The target is small ribosomal subunit protein uS8 from the Patescibacteria group.

Target sequence: MTDPLADLLIRIKNAQSSKHKTTLVPYSRLKESLVKILITNNYLTDYQVEGNQAAEKNLNLTLKYVRKQPAVAQIKRISKPGVRHYVNQFNIKKLTIGRGLVIISTSQGMMTAKEARKQRLGGEIICKIN

Starting binder sequence: SGRAAELTRLMIAHLRERVAESPISERLRRRTARSIGLAEAVLREPPSAARDRLLKVRMDEFHRINDAIDEEEDAAQ

Computed backbone of the complex, before any changes:
């Protein structure tokens, strides 16, 4: 596995398509960072860390539905293995306009495009979630 | 645990910023301010399972407030 964020996003989308209340994802700090962003931006409701060692740890995510529809309606992968997309601090504002959530990987960690703009950071465009 | 409190603090910061940036009704502004105040009162309590349950109730309301802000922004478009 070389793309743990894609794994996380795929597991969320699949679980929502099956209308599950929760889903388990293997733990990593990078995944936990994205999960916190998704919760604060109203795409998930809660999470718990289960297990006591990294190899056995899971993120137990509580999925969100709005009017019986998944809160995560669409996921667009922007950067993929072999095809990376970047944005500098001067062009990032266009990613902060409109609905949805754009995730950027920056030198200071993973964050939303809005937060990266406030910190005057550019980075790799990971995905857009609606 | 500490995760519930951390998530609540992150959501409070998010909602404060969102209310400042969004052209929402005064009623929703007051609802948001009241909900933030209630959550901050819970955060002042010592960590416990009971506090975590109260924080979860507060987070459920924050999600509803986020939905209401989305609806008002959509209506203004």
């Amino acid at each position: 596995m070389t793309d743990p964020l894609a794994d996380l996003l795929i597991r969320i989308k699949n679980a929502q398509s099956s209308k599950h209340k929760t889903t388990l994802v293997p733990y990593s700090r990078l995944k936990e960072s994205l999960v916190k962003i998704l919760i604060t931006n109203n795409y998930l409701t809660d999470y718990q860390v289960e297990g006591n060692q990294a190899a056995e740890k899971n993120l137990n995510l509580t999925l969100k539905y709005v009017r019986k529809q998944p809160a995560v309606a669409q996921i667009k992968r922007i950067s993929k293995p072999g095809v990376r997309h970047y944005v500098n601090q001067f062009n990032i504002k266009k990613l902060t306009i409109g609905r949805g959530l754009v995730i950027i990987s920056t030198s200071q960690g993973m964050m939303t495009a809005k937060e990266a703009r406030k910190q005057r950071l550019g980075g790799e465009i990971i995905c857009k979630i609606n | 645990s500490g995760r519930a409190a951390e998530l609540t603090r992150l959501m409070i910061a998010h909602l404060r910023e969102r209310v400042a940036e969004s052209p929402i009704s005064e009623r929703l502004r007051r609802r948001t301010a009241r909900s933030i105040g209630l959550a901050e009162a819970v955060l002042r309590e010592p960590p416990s399972a009971a506090r975590d349950r109260l924080l979860k109730v507060r987070m459920d309301e924050f999600h509803r407030i986020n939905d209401a802000i989305d609806e008002e922004e959509d209506a203004a478009q």

All structures and binding outcomes described here are computational predictions, and none has been measured in an experiment.

## Design 1: S25P and N66M

S25P, in a binder loop, and N66M, in helix 3, are together predicted to strengthen binding. Position 25 makes no lasting contact with the target as either serine or proline. At position 66, asparagine rests against target N42, while the longer methionine also reaches target N41. Elsewhere, binder R3 shifts from target V49 to Q48. Broader packing or a stiffer loop could account for the gain, but their effects cannot be separated. Both mutations enter the working design.

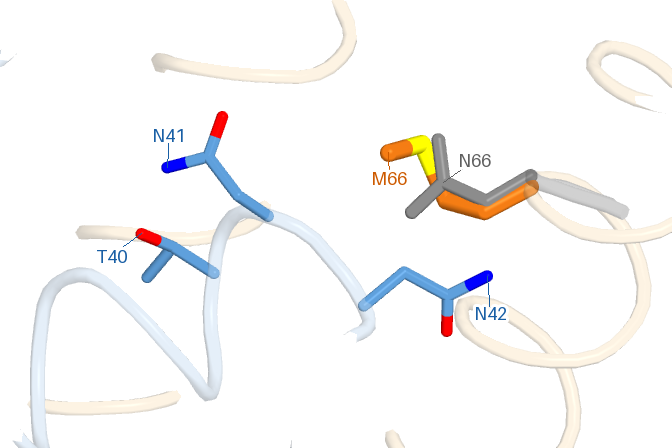
N66M beside target T40, N41 and N42, with the old side chain in gray, the new one in orange and target residues in blue. Here and below, any dashes link polar atoms that lie close in one sampled model; only those that persist from model to model count as bonds in the text.

## Design 2: L7F

The helix 1 mutation L7F is predicted to weaken binding greatly. Leucine sits against target K36, I39 and Y47, whereas the phenylalanine variant cannot be placed reliably on the target. Both side chains are hydrophobic, so the likely problem is the size and rigidity of the ring. L7 is retained.

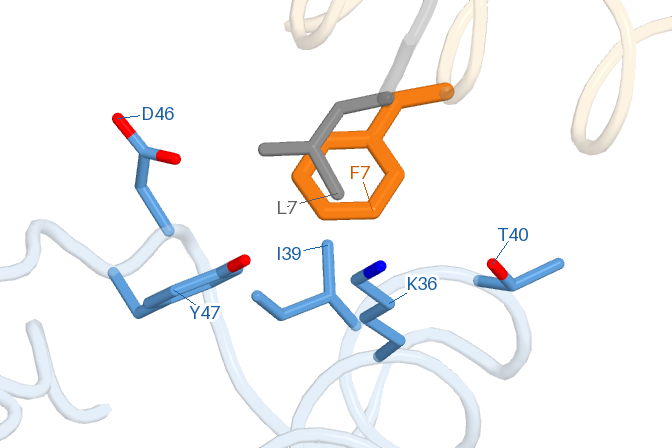
L7F with target K36, I39, T40, D46 and Y47.

## Design 3: M66T

Weaker binding is predicted for M66T in helix 3. Methionine touches target N41 and N42, but threonine reaches only N42. Threonine also branches close to the backbone, which tends to suit helices poorly and may matter as much as the shorter reach. The working design keeps M66.

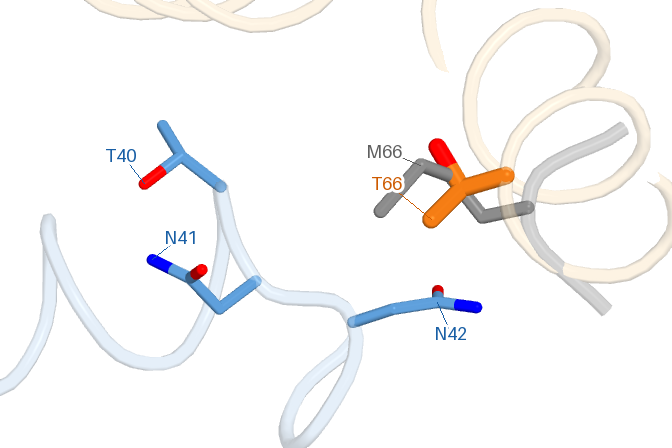
M66T next to target T40, N41 and N42.

## Design 4: R3L and E6A

Combining R3L and E6A in helix 1 is predicted to weaken binding severely. In the working design, binder R3 lies against target Y47 and Q48, hydrogen bonding to Q48 and the backbone of Y47, while binder E6 forms a salt bridge with target K36. The variant has no dependable bound structure. Nonpolar side chains cannot supply these polar interactions, which plausibly explains the loss, although the share of each mutation is unknown. Neither is kept.

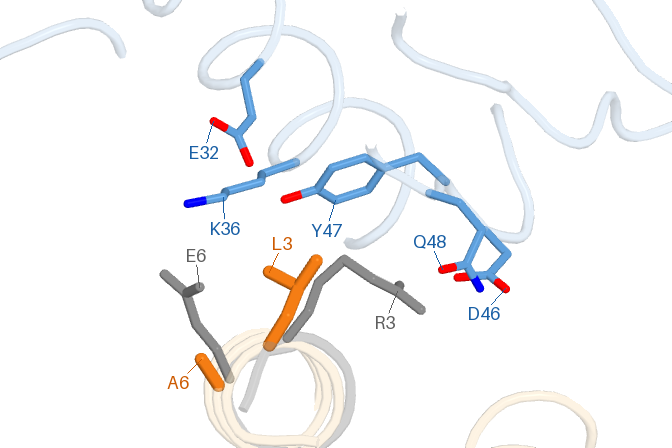
R3L and E6A, superimposed on the earlier design's pose, near target E32, K36, Y47 and Q48.

## Design 5: D67L

D67L, in helix 3, is predicted to weaken binding substantially. The aspartate hydrogen bonds to target N42 and pairs with the positive charge of target K64. Leucine exchanges these interactions for nonpolar contact with target V66, and among other shifts, binder H63 loses its hydrogen bond to the backbone of target T45. The new packing appears to be poor compensation for the polar network, and D67 stays.

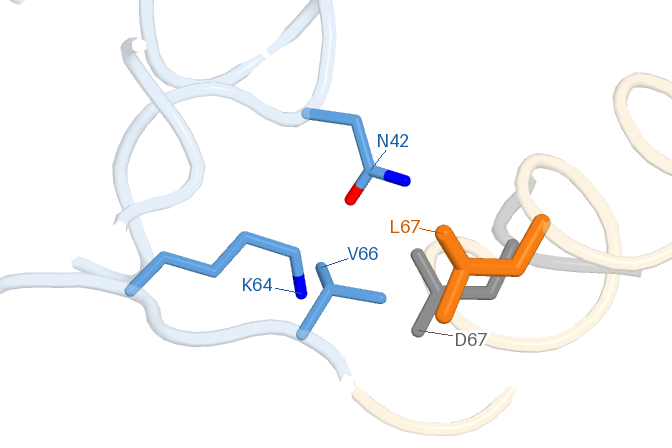
D67L among target N42, K64 and V66.

## Design 6: L7V and E71N

Introducing L7V in helix 1 with E71N in helix 3 is predicted to weaken binding. The shorter valine loses leucine's contact with target K36 and only grazes I39 and Y47. Binder E71 forms a salt bridge with target R67, which the neutral asparagine scarcely reaches. Looser packing, the missing charge or both could be responsible, and the pair is discarded.

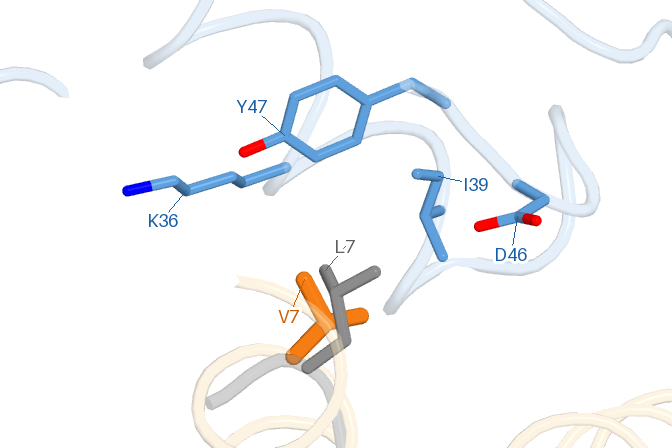
L7V with target K36, I39, D46 and Y47.

## Design 7: E21K

Much weaker binding is predicted when E21K reverses a charge in helix 1. The glutamate forms a salt bridge with target K118, and with lysine in its place no trustworthy arrangement of the complex emerges. The mutation probably turns an attraction into a repulsion. The working design retains E21.

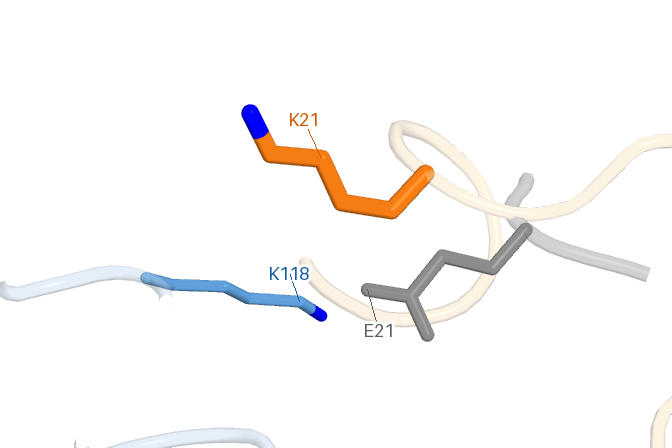
E21K alongside target K118.

## Design 8: E6A and H63N

E6A in helix 1 and H63N in helix 3 are jointly predicted to weaken binding sharply. Alanine cannot maintain the salt bridge from binder E6 to target K36. Binder H63 nestles against target I39 and T45 and hydrogen bonds to N42 and the T45 backbone, a combination that the smaller asparagine may be unable to span. The variant's placement is too uncertain to reveal new contacts, and neither mutation can be blamed alone. Both are set aside.

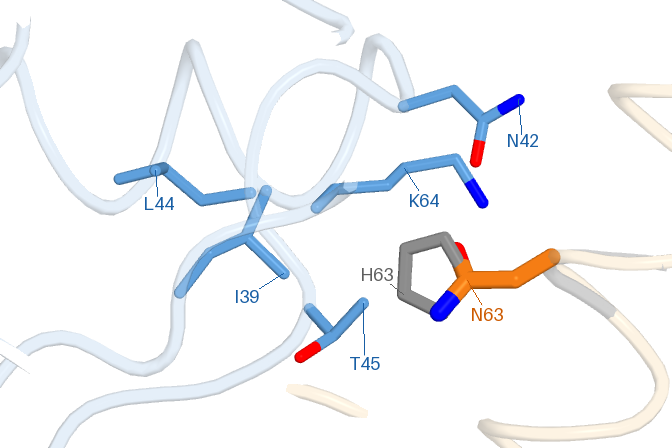
H63N, overlaid on the earlier design's pose, with target I39, N42, L44, T45 and K64.

## Design 9: E21Y and M66Y

Placing tyrosines in helices 1 and 3, through E21Y and M66Y, is predicted to weaken binding. Binder position 21 gives up its salt bridge with target K118 and finds no stable replacement. At position 66, the ring maintains contact with target N42 but not N41. The extra aromatic surface thus seems to offer nothing in return for these losses, and the working design is unchanged.

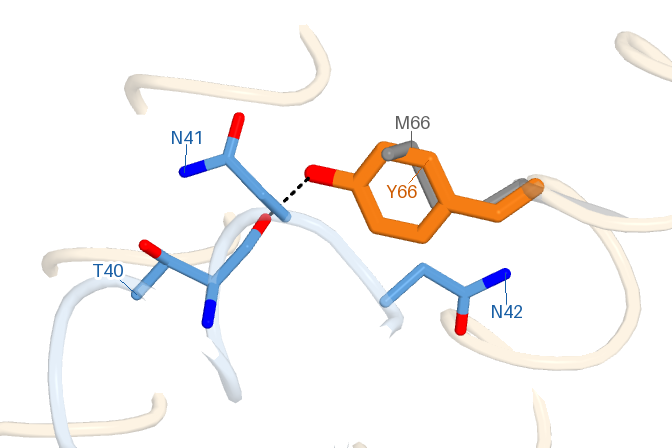
M66Y beside target T40, N41 and N42.

## Design 10: D70T

The helix 3 mutation D70T is predicted to strengthen binding. The aspartate only brushes target N42, and threonine has no persistent contact with the target, so the contacts do not explain the improvement. Removing a negative charge that lacks a target partner at the edge of the interface might help, but this is conjecture. D70T joins the working design.

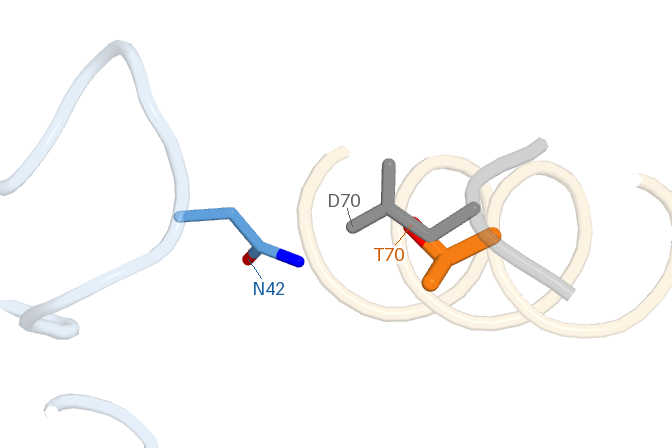
D70T near target N42.

## Design 11: M59R

Stronger binding is predicted for M59R, also in helix 3. Methionine makes only marginal contact with target I39, whereas arginine forms a salt bridge with target D46. Binder R3 rearranges at the same time, giving up a salt bridge with D46 and hydrogen bonds to target Y47 and Q48. It now pairs with target E32 and lies against V49, although close to the like charge of target K57. The benefit probably comes from giving an underused position a long, positive side chain within reach of an acidic partner. M59R is carried forward.

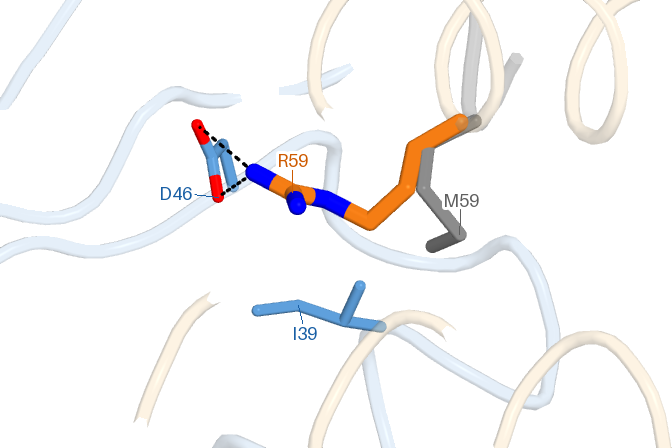
M59R with target I39 and D46.

## Design 12: H63S and D67E

Together, the helix 3 mutations H63S and D67E are predicted to weaken binding. Serine still hydrogen bonds to target N42, but lacks histidine's packing against target I39 and T45 and its bond to the T45 backbone. Glutamate preserves the salt bridge with target K64 while losing the hydrogen bond to N42. Keeping polarity and charge is apparently insufficient when the shapes of both side chains change. Neither mutation is adopted.

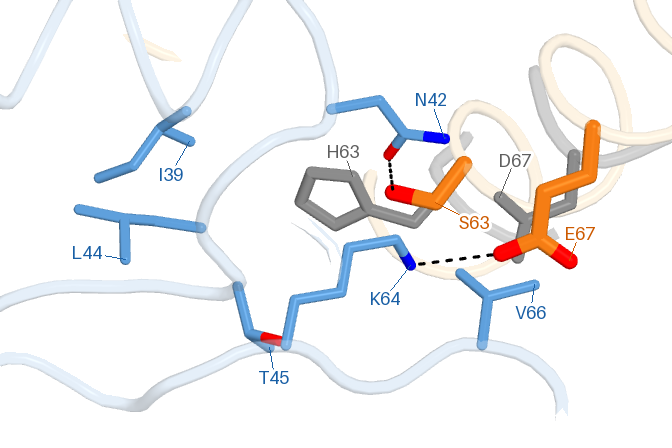
H63S and D67E facing target I39, N42, T45 and K64.

## Design 13: H14Y and Q77W

Pairing H14Y in helix 1 with Q77W at the binder's C-terminus is predicted to weaken binding greatly. Tyrosine still lies against target T40 and N41, but lacks histidine's hydrogen bond to the T40 backbone. Tryptophan loses glutamine's faint contact with target R99. Binder H63 also shifts, trading its hydrogen bonds to target N42 and T45 for bonding to the I39 backbone. Disruption around the histidines is a plausible cause, though Q77W may contribute. Both mutations are dropped.

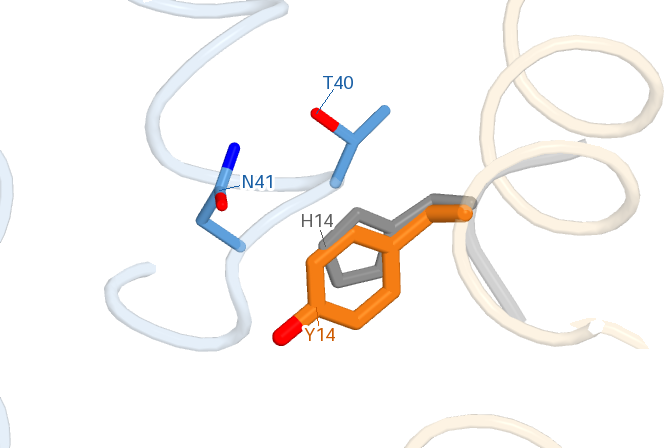
H14Y against target T40 and N41.

## Design 14: M66N

Restoring the original helix 3 residue with M66N is predicted to leave binding essentially unchanged. Asparagine touches target N42 as methionine does, and also hydrogen bonds to it. Binder H14 gains a hydrogen bond to target N41, while binder D67 loses its bond to N42 and binder K56 loses contact with target D46. These changes may roughly cancel, which cautions against crediting methionine alone for the gain in design 1. The working design keeps M66.

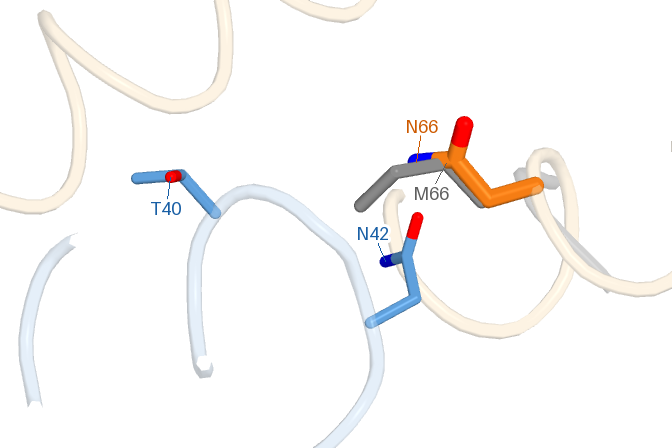
M66N next to target T40 and N42.

## Design 15: R59G

Removing a helix 3 side chain with R59G is predicted to weaken binding. The salt bridge to target D46 disappears, and glycine makes no sustained contact of its own. Binder L10 also loses contact with target K36, and binder H63 loses its hydrogen bond to target N42 and its packing against I39, while gaining a bond to the I39 backbone. The result supports a role for the charge pair, although glycine may also loosen the helix. R59 remains.

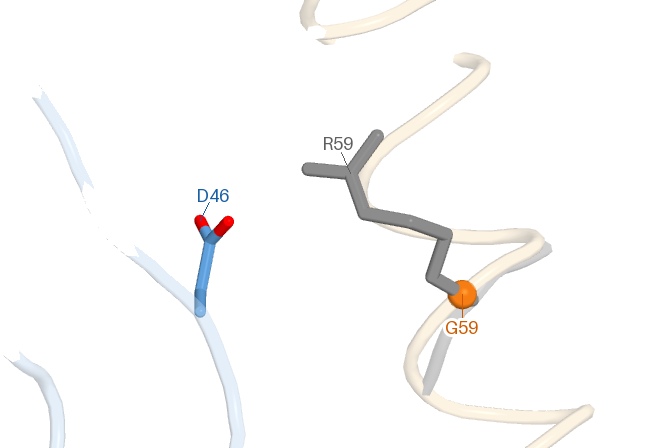
R59G opposite target D46.

## Design 16: D67H and Q77M

Binding is predicted to weaken markedly with D67H in helix 3 and Q77M at the C-terminus. Histidine only skims target N42 and V66, replacing neither the aspartate's hydrogen bond to N42 nor its salt bridge with target K64. Methionine loses the slight contact with target R99, and binder H14 and H63 each lose some packing. The resemblance to D67L points toward position 67, without isolating it. The working design takes neither mutation.

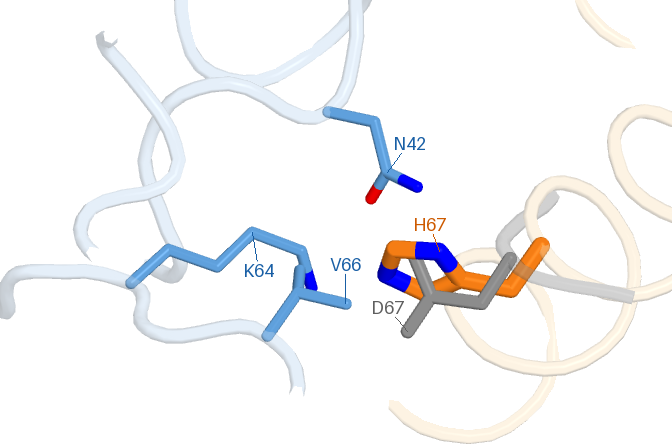
D67H among target N42, K64 and V66.

## Design 17: L7Y

L7Y, in helix 1, is predicted to weaken binding severely. Where leucine fits against target K36, I39 and Y47, tyrosine leaves the binder without a well-defined position on the target. Phenylalanine behaves in the same way, suggesting that this site has too little room for an aromatic ring, with or without a hydroxyl group. L7 is kept.

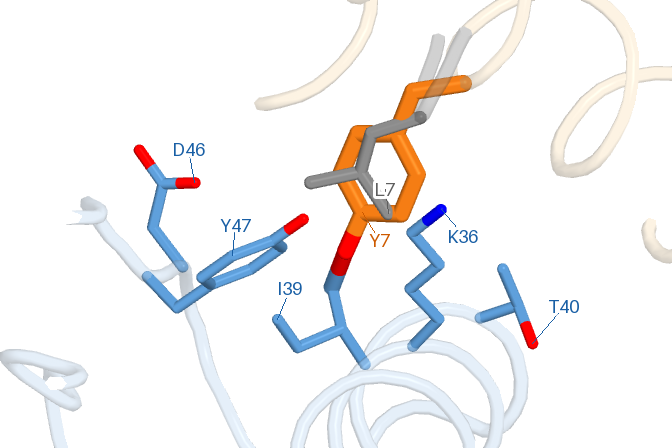
L7Y with target K36, I39, T40, D46 and Y47.

## Design 18: R3Y

Far weaker binding is predicted for R3Y, near the start of helix 1. Arginine forms a salt bridge with target E32 and lies along target Y47 and V49. Tyrosine contacts target Y47 and Q48 and removes the like charge near target K57, but cannot form the salt bridge. Packing alone therefore seems inadequate here, and R3 stays.

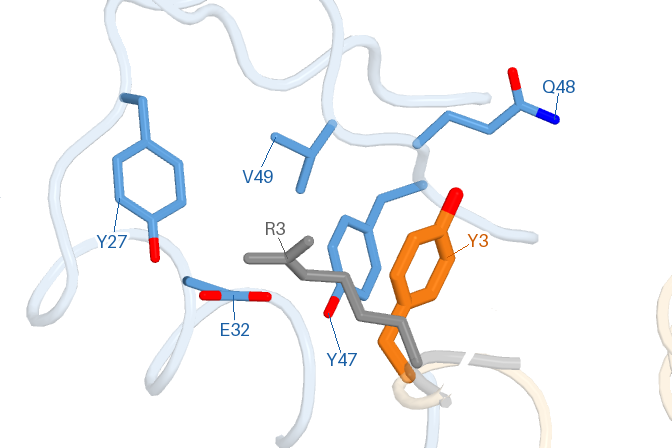
R3Y surrounded by target Y27, E32, Y47, Q48 and V49.

## The resulting binder and the target's preferences

The best design overall is design 11, which carries S25P, M59R, N66M and D70T and is predicted to bind much more strongly than the starting binder.

Final binder sequence: SGRAAELTRLMIAHLRERVAESPIPERLRRRTARSIGLAEAVLREPPSAARDRLLKVRRDEFHRIMDAITEEEDAAQ

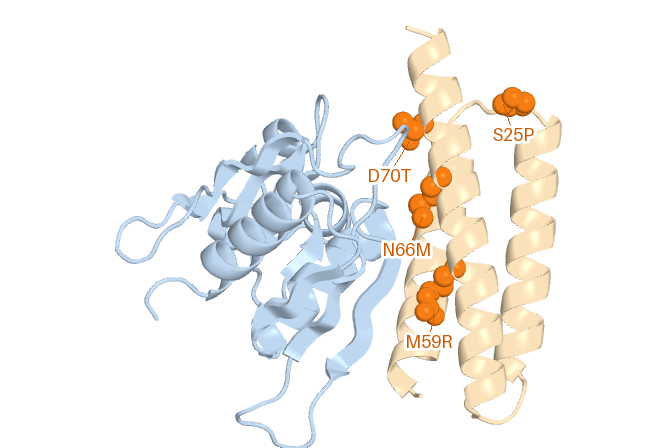
The whole final complex, with the target in pale blue, the binder in pale orange and side chains that differ from the start as orange spheres.

The predictions favor an interface carried by binder helices 1 and 3, in which modest hydrophobic packing is supported by hydrogen bonds and complementary charges. Leucine is the best of the residues tried at binder position 7, where it meets target K36, I39 and Y47, and binder L10 and M11 extend this surface to target T40. Around target T40 to T45, the predictions favor histidines at binder positions 14 and 63, which both pack and hydrogen bond to the target backbone, although neither is tested alone. Binder position 67 is best served by aspartate, whose short acidic side chain engages both target N42 and K64.

Among the other charges, arginine is favored at binder positions 3 and 59, opposite target E32 and D46. Glutamates face the target's basic residues: binder E6 pairs with target K36, E17 with K118, E71 with R67, and E21 with K114 in the final model or K118 in earlier ones. Binder position 66 accepts methionine or asparagine about equally, and threonine is preferred to aspartate at position 70 for reasons the contacts leave open.

The predictions argue against aromatic rings at binder positions 3 and 7, lysine at 21, glycine at 59, threonine at 66 and loss of the negative charge at 67. More generally, they favor preserving established salt bridges and hydrogen bonds over exchanging them for hydrophobic bulk, and seeking gains at positions that make little contact with the target.